Client: The target is a DUF4357 domain-containing protein from Streptomyces, and the binder is an 80-residue minibinder.

Target sequence: MRRRRAPNATPGPAVPHGPLGGLLQAGLLSASTELTFHQRRANRRGRAVITAEDRLIVDGHASPSPSPSKAAEAITGNVINGWTLWHLPDGRTLDGLRREHQRDDPHN

Starting design: SEEERRFRALRREIAILLRMGRRAAREGNARRLESYYDNGEALLDSADFPGSPRLRRLKARLEREFFREMDRLKAELAAQ

Structure prediction before any mutation:
């Protein structure tokens, strides 16, 4: 009966978070959405696909990742905030999508 | 303005990453320094100020300062 995640997760600087489940349940993200990133200074690119189970399947990796930050770490080898790194097909970051969702909530 | 608030938040986050990067360099922790480098790059790449040429110039300066300092820290650590 544990569908909620991470209300006890503590945000902090550079701490990865990924409540994609909330965005999936709200219909703001769909399964099969492709995420990409490009680290220009390292000349490193990543691609992943979101699953209905709130996982990310990273191109070239067999094991699904449990969060955007873990998916990014699988490619970069470093701890990085996936909410600012991963981009949706329309160019927004995951953090940008979350901010727009929060803005829409206060108008009710 | 909203863009000014967003720029101040960006500047504050970059300052935190620089402080943590200097600590990582003092501790000899190259992996952590690289993580702060990557996080700063992602923040700077995602920041956009379409309504203010002044804020775009300030952001460009912040970006140059961030990478200059981070590159210095990485070189210092590699020389140890």
């Amino acid at each position: 009966m544990r569908r909620r995640r991470a209300p006890n997760a503590t945000p902090g600087p550079a701490v990865p978070h990924g409540p994609l489940g909330g965005l999936l349940q709200a219909g703001l993200l769909s399964a099969s959405t492709e995420l990409t990133f490009h680290q220009r200074r390292a000349n490193r690119r990543g691609r992943a696909v979101i699953t209905a189970e709130d996982r990310l399947i990273v191109d070239g990796h067999a094991s699904p990742s449990p969060s955007p930050s873990k998916a990014a770490e699988a490619i970069t080898g470093n701890v990085i905030n996936g909410w600012t790194l991963w981009h949706l097909p329309d160019g927004r970051t995951l953090d940008g999508l979350r901010r727009e969702h929060q803005r829409d909530d206060p108008h009710n | 303005s909203e863009e000014e608030r967003r720029f101040r938040a960006l500047r504050r986050e970059i300052a935190i990453l620089l402080r943590m990067g200097r600590r990582a360099a003092r501790e000899g922790n190259a992996r952590r320094l690289e993580s702060y480098y990557d996080n700063g790059e992602a923040l700077l790449d995602s920041a956009d100020f379409p309504g203010s040429p002044r804020l775009r110039r300030l952001k460009a300066r912040l970006e140059r300062e961030f990478f200059r300092e981070m590159d210095r820290l990485k070189a210092e650590l590699a020389a140890q």

How does this design sit on the target?

Consultant: All structures and outcomes discussed here are computed, not measured. The binder leads with helix 2, where Glu34, Ser35, Asp38 and Asn39 follow the target loop from Asn78 to Asn81. Ser35 and Asn39 hydrogen-bond to that loop's backbone. Further along, binder Ala42 rests against the target's helical Thr84 and Leu85, Glu41 bonds to the backbone of target Arg40 and Arg41, and Asp45 forms a salt bridge with Arg40. Binder Tyr37 and, from helix 3, Phe67 lie against target Arg41.

Client: What does the first trial, Glu34Leu/Asp38Asn/Ala47Arg, do?

Consultant: It ranks far worse than the start, with no reliable placement on the target. Originally, Glu34 touches target Asn78, while Asp38 hydrogen-bonds to it and leans on target Ile80. Ala47, in a binder loop, has no lasting contact. Removing acids and adding arginine may suit this arginine-rich site poorly, but the substitutions cannot be judged separately.

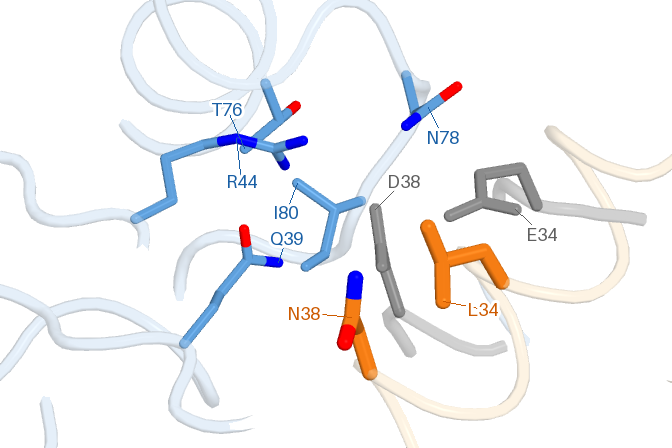
Asp38Asn and Glu34Leu are overlaid on the earlier pose near target Asn78 and Ile80, with old side chains gray, new ones orange and target residues blue. Dashes in these pictures mark polar contacts in a single prediction; the discussion ignores those that don't recur across predictions.

Client: What about Leu17Ile/Asp45Leu?

Consultant: This pair is predicted to weaken binding greatly. No dependable complex emerges. Leu17 in helix 1 has no regular target partner, whereas Asp45 pairs with target Arg40. Leucine cannot supply that charge, which makes position 45 the likelier cause.

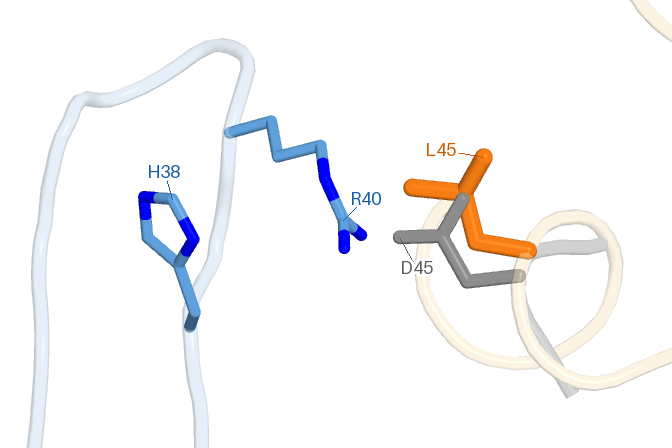
Asp45Leu is overlaid on the earlier pose beside target His38 and Arg40.

Client: And Ser35Trp/Phe67Asp?

Consultant: It ranks far worse, and its position on the target is uncertain. Tryptophan may be too bulky where serine bonds to the backbone of target Val79. Aspartate could attract target Arg41, but it gives up the flat ring that Phe67 lays against it. Either change could be responsible.

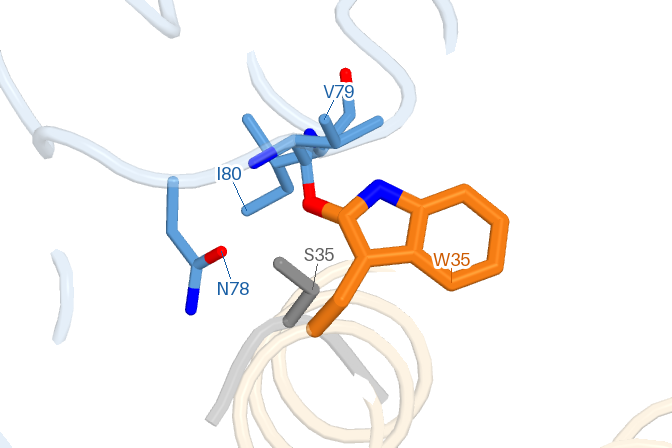
Ser35Trp is shown with target Asn78, Val79 and Ile80.

Client: How does Glu2Asp/Phe67Gln/Asp71Arg fare?

Consultant: It ranks worse, again without a trustworthy pose. Glu2 in helix 1 makes no consistent contact. In helix 3, glutamine removes the ring beside target Arg41, and Asp71, which only grazes that arginine, turns positive. Lost packing and charge repulsion are both plausible.

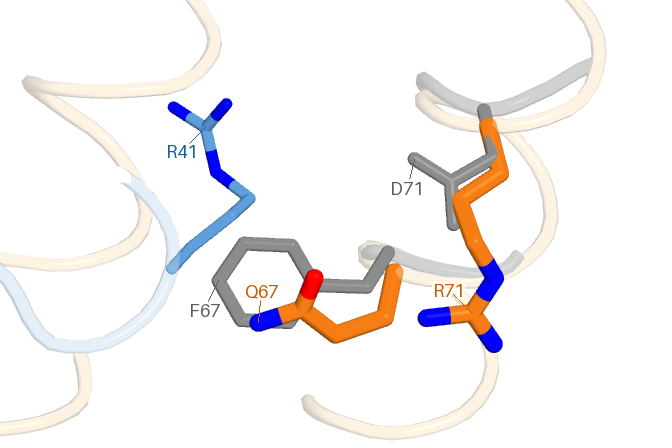
Phe67Gln and Asp71Arg appear with target Arg41.

Client: What happens with Arg31Lys/Arg56Lys?

Consultant: It ranks better and becomes the current lead. In helix 2, Arg31 only brushes target Gly77 and Asn78, but Lys31 hydrogen-bonds to Asn78 and the Gly77 backbone. Binder Asp38 also gains a salt bridge to target Arg44. Position 56 in helix 3 has no steady partner either way, so the likely explanation is that the shorter lysine at 31 fits the target loop better.

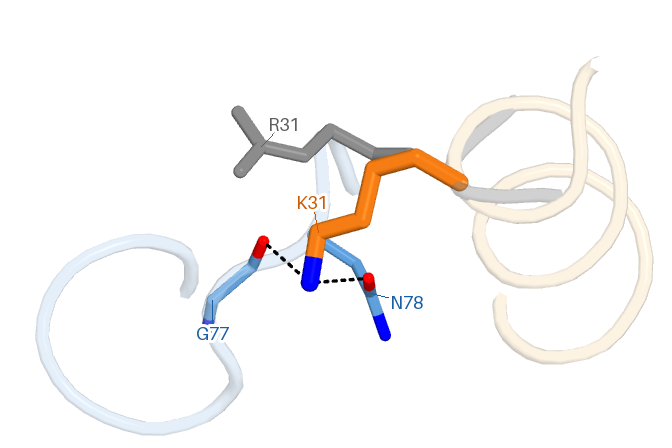
Arg31Lys is shown beside target Gly77 and Asn78.

Client: What does Ile16Asp/Leu18Ala do on top of that?

Consultant: It is predicted to strengthen binding, and both substitutions carry forward. These helix 1 positions hold no lasting contact with the target before or after, so the contacts do not explain the gain.

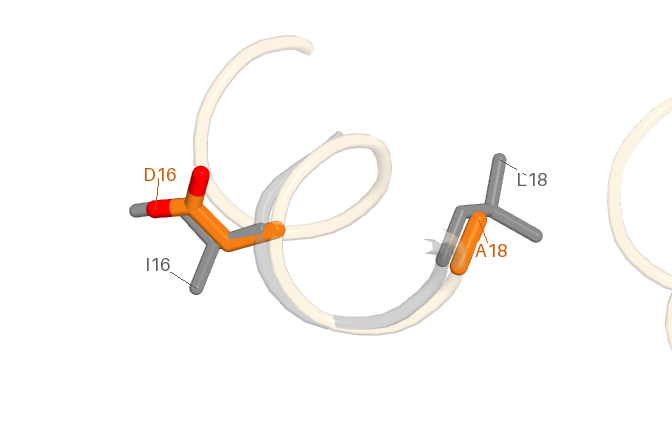
Ile16Asp and Leu18Ala are shown with no target residue near enough to draw.

Client: And Tyr37Thr/Ala47His/Asp48Val?

Consultant: This ranks better, so all three join the current lead. Tyr37 had been lying against target Arg41 and hydrogen-bonding to it, and the smaller threonine lets go. Binder loop positions 47 and 48 remain without steady partners, while binder Arg6 comes near the similarly charged target Arg99. None of that explains the gain, though it shows that the tyrosine is dispensable in this combination.

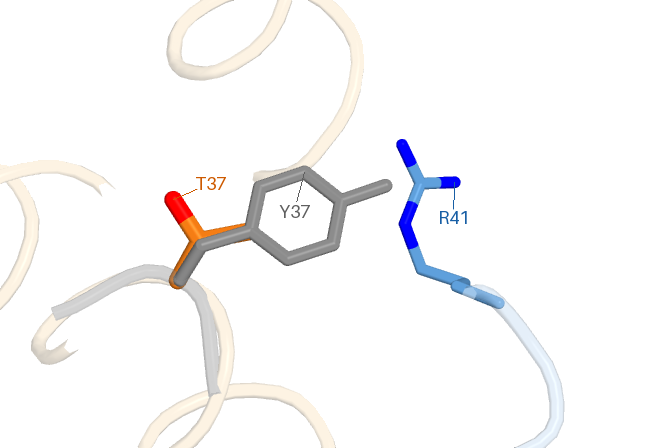
Tyr37Thr appears with target Arg41.

Client: How does Asn39Leu/Asp45Trp compare with that lead?

Consultant: It ranks far worse, with no convincing bound arrangement. Leucine lacks the amide with which Asn39 bonds to the backbone of target Val79 and Asn81, and tryptophan cannot replace the salt bridge from Asp45 to target Arg40. Hydrophobic bulk seems a poor exchange for these polar contacts.

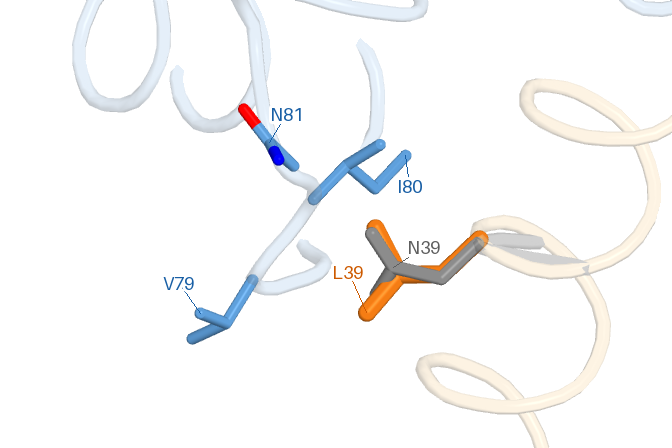
Asn39Leu is overlaid on the earlier pose near target Val79, Ile80 and Asn81.

Client: What about Ser35Phe/Ser46Leu?

Consultant: Binding is predicted to weaken sharply. The model cannot place this variant reliably. Ser46 in helix 2 only skims target Thr84 and Thr93, while Ser35 bonds to the target's Val79 backbone. Phenylalanine removes that hydroxyl and may crowd the loop, although Leu46 could contribute too.

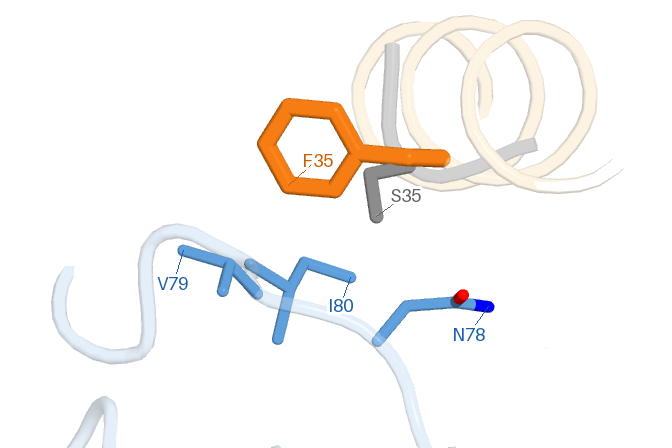
Ser35Phe is shown with target Asn78, Val79 and Ile80.

Client: Where does Ser35Val/Asn39Leu/Glu41Lys rank?

Consultant: Far worse than the current lead, and its pose is unresolved. Each original side chain bonds to target backbone: Ser35 at Val79, Asn39 at Val79 and Asn81, and Glu41 at Arg40 and Arg41. Valine and leucine side chains cannot hydrogen-bond, and lysine would bring positive charge toward the arginines. Any of these could account for the drop.

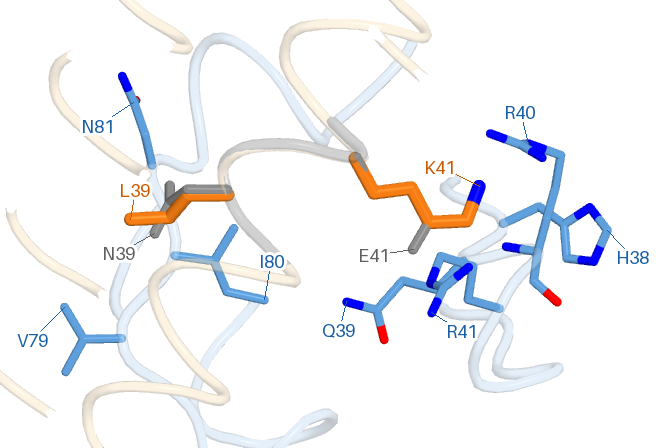
Asn39Leu and Glu41Lys are overlaid on the earlier pose near target Arg40, Arg41, Val79 and Asn81.

Client: And Ala42Ser/Asp45Leu/Asp71Asn?

Consultant: This trial also ranks far worse and yields no credible complex. In the current lead, Asp45 and Asp71 form salt bridges with target Arg40 and Arg41 respectively, and the substitutions neutralize both acids. Serine also adds polarity where binder Ala42 meets target Thr84 and Leu85. The lost charge pairing is a reasonable suspect, but it is not isolated.

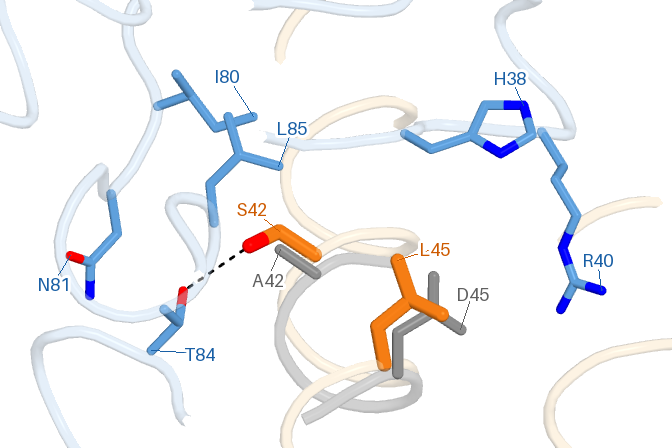
Ala42Ser and Asp45Leu appear with target Arg40, Thr84 and Leu85.

Client: What does Arg11Leu/Ser35Ala do?

Consultant: It is predicted to weaken binding. Ala35 touches target Asn78 but loses serine's bond to the Val79 backbone. Binder Asp38 also loses its hydrogen bond to target Gln39 and its contact with Ile80. Position 11 in helix 1 has no regular partner in either form, which suggests that the hydroxyl at 35 matters as well as small size.

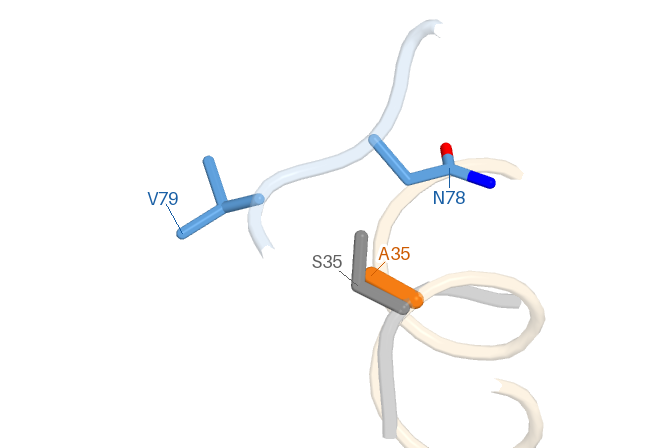
Ser35Ala is shown beside target Asn78 and Val79.

Client: How about Lys31Ser/Glu34Asn/Asn39His?

Consultant: It ranks far worse. Ser31 loses lysine's bonds to target Gly77 and Asn78, and Asn34 only grazes Asn78, where glutamate had rested. His39 touches target Asn81 but lacks asparagine's backbone bonds. Binder Asp38 also releases target Gln39 and Ile80, and binder Ala42 leaves target Thr84. Together, the substitutions appear to loosen helix 2 along the target loop.

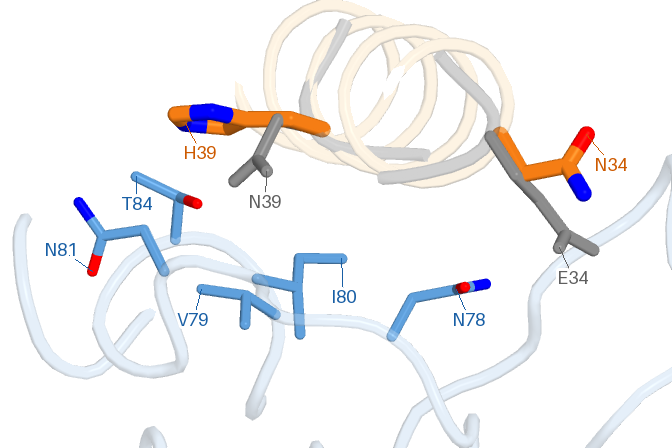
Asn39His and Glu34Asn appear with target Asn78, Val79, Ile80 and Asn81.

Client: What comes of Lys31Arg/Ser46Glu?

Consultant: The pair ranks worse. Arg31 keeps the bond to the target's Gly77 backbone but drops the one to Asn78. Glu46 reaches further than serine, lying against target Thr84 and Thr93, bonding to Thr93 and forming a salt bridge with Arg99. However, it also approaches negatively charged target Asp95, and binder Lys74 nears target Arg41. The lost bond and these repulsions may outweigh the added contacts.

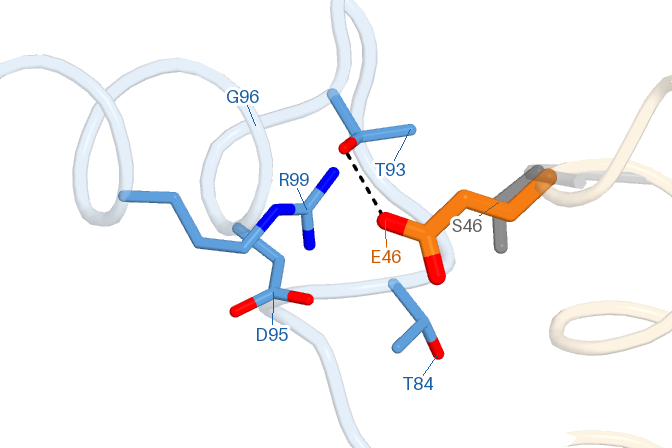
Ser46Glu is shown among target Thr84, Thr93, Asp95 and Arg99.

Client: And Glu41Met/Ala42Ser?

Consultant: It is predicted to weaken binding substantially. Met41 still lies against target Gln39 and Arg41 and reaches the target's own Ala42, but it loses glutamate's backbone bonds. Binder Ser42 gains hydrogen bonds to target Thr84 and Leu85. Elsewhere, Lys31 loses its bond to target Asn78, and Asp38 trades target Gln39 for Arg44. The new bonds apparently do not compensate, though neither substitution is tested alone.

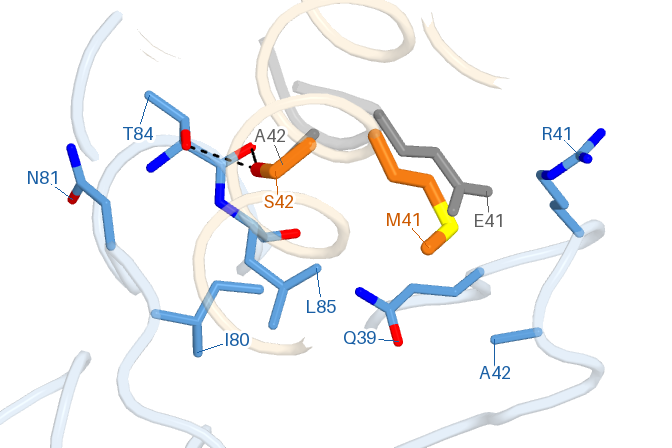
Glu41Met and Ala42Ser appear with target Gln39, Arg41, Thr84 and Leu85.

Client: How does Leu44Ile/Leu58Glu do?

Consultant: It ranks about the same, so the current lead stays. Neither position 44 in helix 2 nor 58 in helix 3 consistently touches the target, before or after.

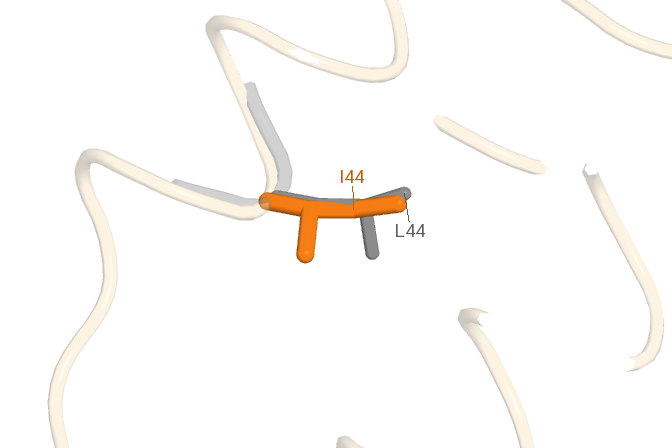
Leu44Ile is shown with no target residue near enough to draw.

Client: What about Arg6Glu/Ser46Met/Asp71Ile?

Consultant: It ranks far worse. Glu6 in helix 1 removes the like-charge encounter with target Arg99, Met46 settles against target Thr84 and Thr93, and Asp38 gains a salt bridge to target Arg44. Against that, Ile71 loses the salt bridge to target Arg41, Glu34 leaves target Asn78, and Asp38 loses its bond to target Gln39. Removing Asp71 plausibly matters, but its share is unknown.

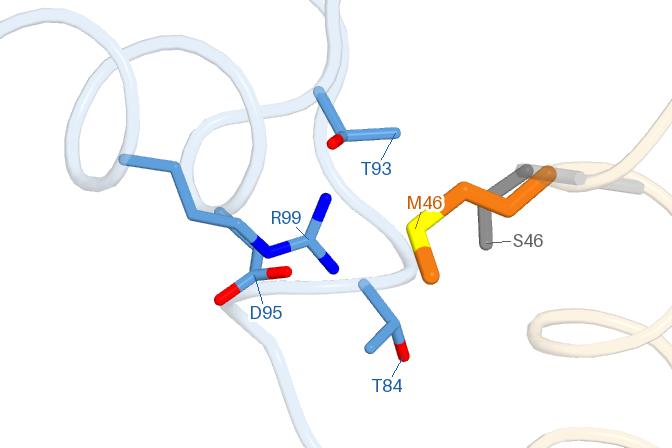
Ser46Met is shown among target Thr84, Thr93, Asp95 and Arg99.

Client: Which design is best overall?

Consultant: The one carrying Ile16Asp/Leu18Ala/Arg31Lys/Tyr37Thr/Ala47His/Asp48Val/Arg56Lys. It ranks far better than the start, and its interface is predicted with confidence.

Final design: SEEERRFRALRREIADLARMGRRAAREGNAKRLESYTDNGEALLDSHVFPGSPRLKRLKARLEREFFREMDRLKAELAAQ

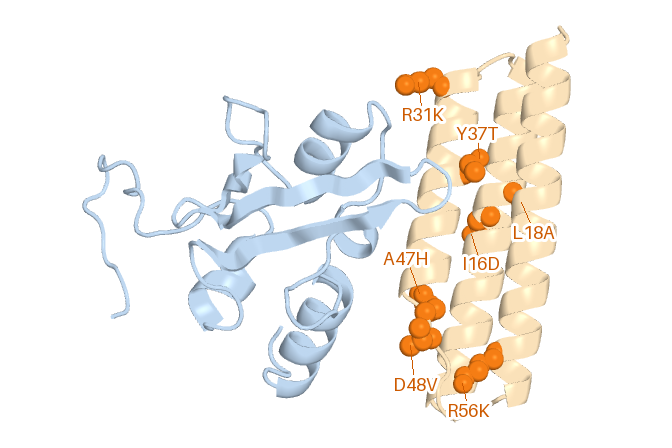
The final complex shows the target in pale blue and the binder in pale orange, with side chains that differ from the start as orange spheres.

Client: So what does this target want from a binder?

Consultant: The predictions favor a helix with polar side chains matched to the target loop from Gly77 to Asn81. On the binder, that means lysine at 31, a small hydroxyl at 35 and an amide at 39, all bonding to target backbone. Glu34 and Asp38 support them at target Asn78, and a small nonpolar residue at 42 fits against target Thr84 and Leu85.

Around the target's arginines, they favor acids: binder Glu41 for the backbone, Asp45 and helix 3's Glu63 for Arg40, and Asp71 for Arg41, with the Phe67 ring alongside.

They disfavor bulk at 35, hydrophobic replacements for the backbone-bonding residues, and neutralizing or reversing the interface acids. Added contacts at 42 or 46 bring no net predicted gain in the combinations tried, while some improvements come without any explanation in the contacts. Because every trial changes several residues, the preference at any single position remains an inference.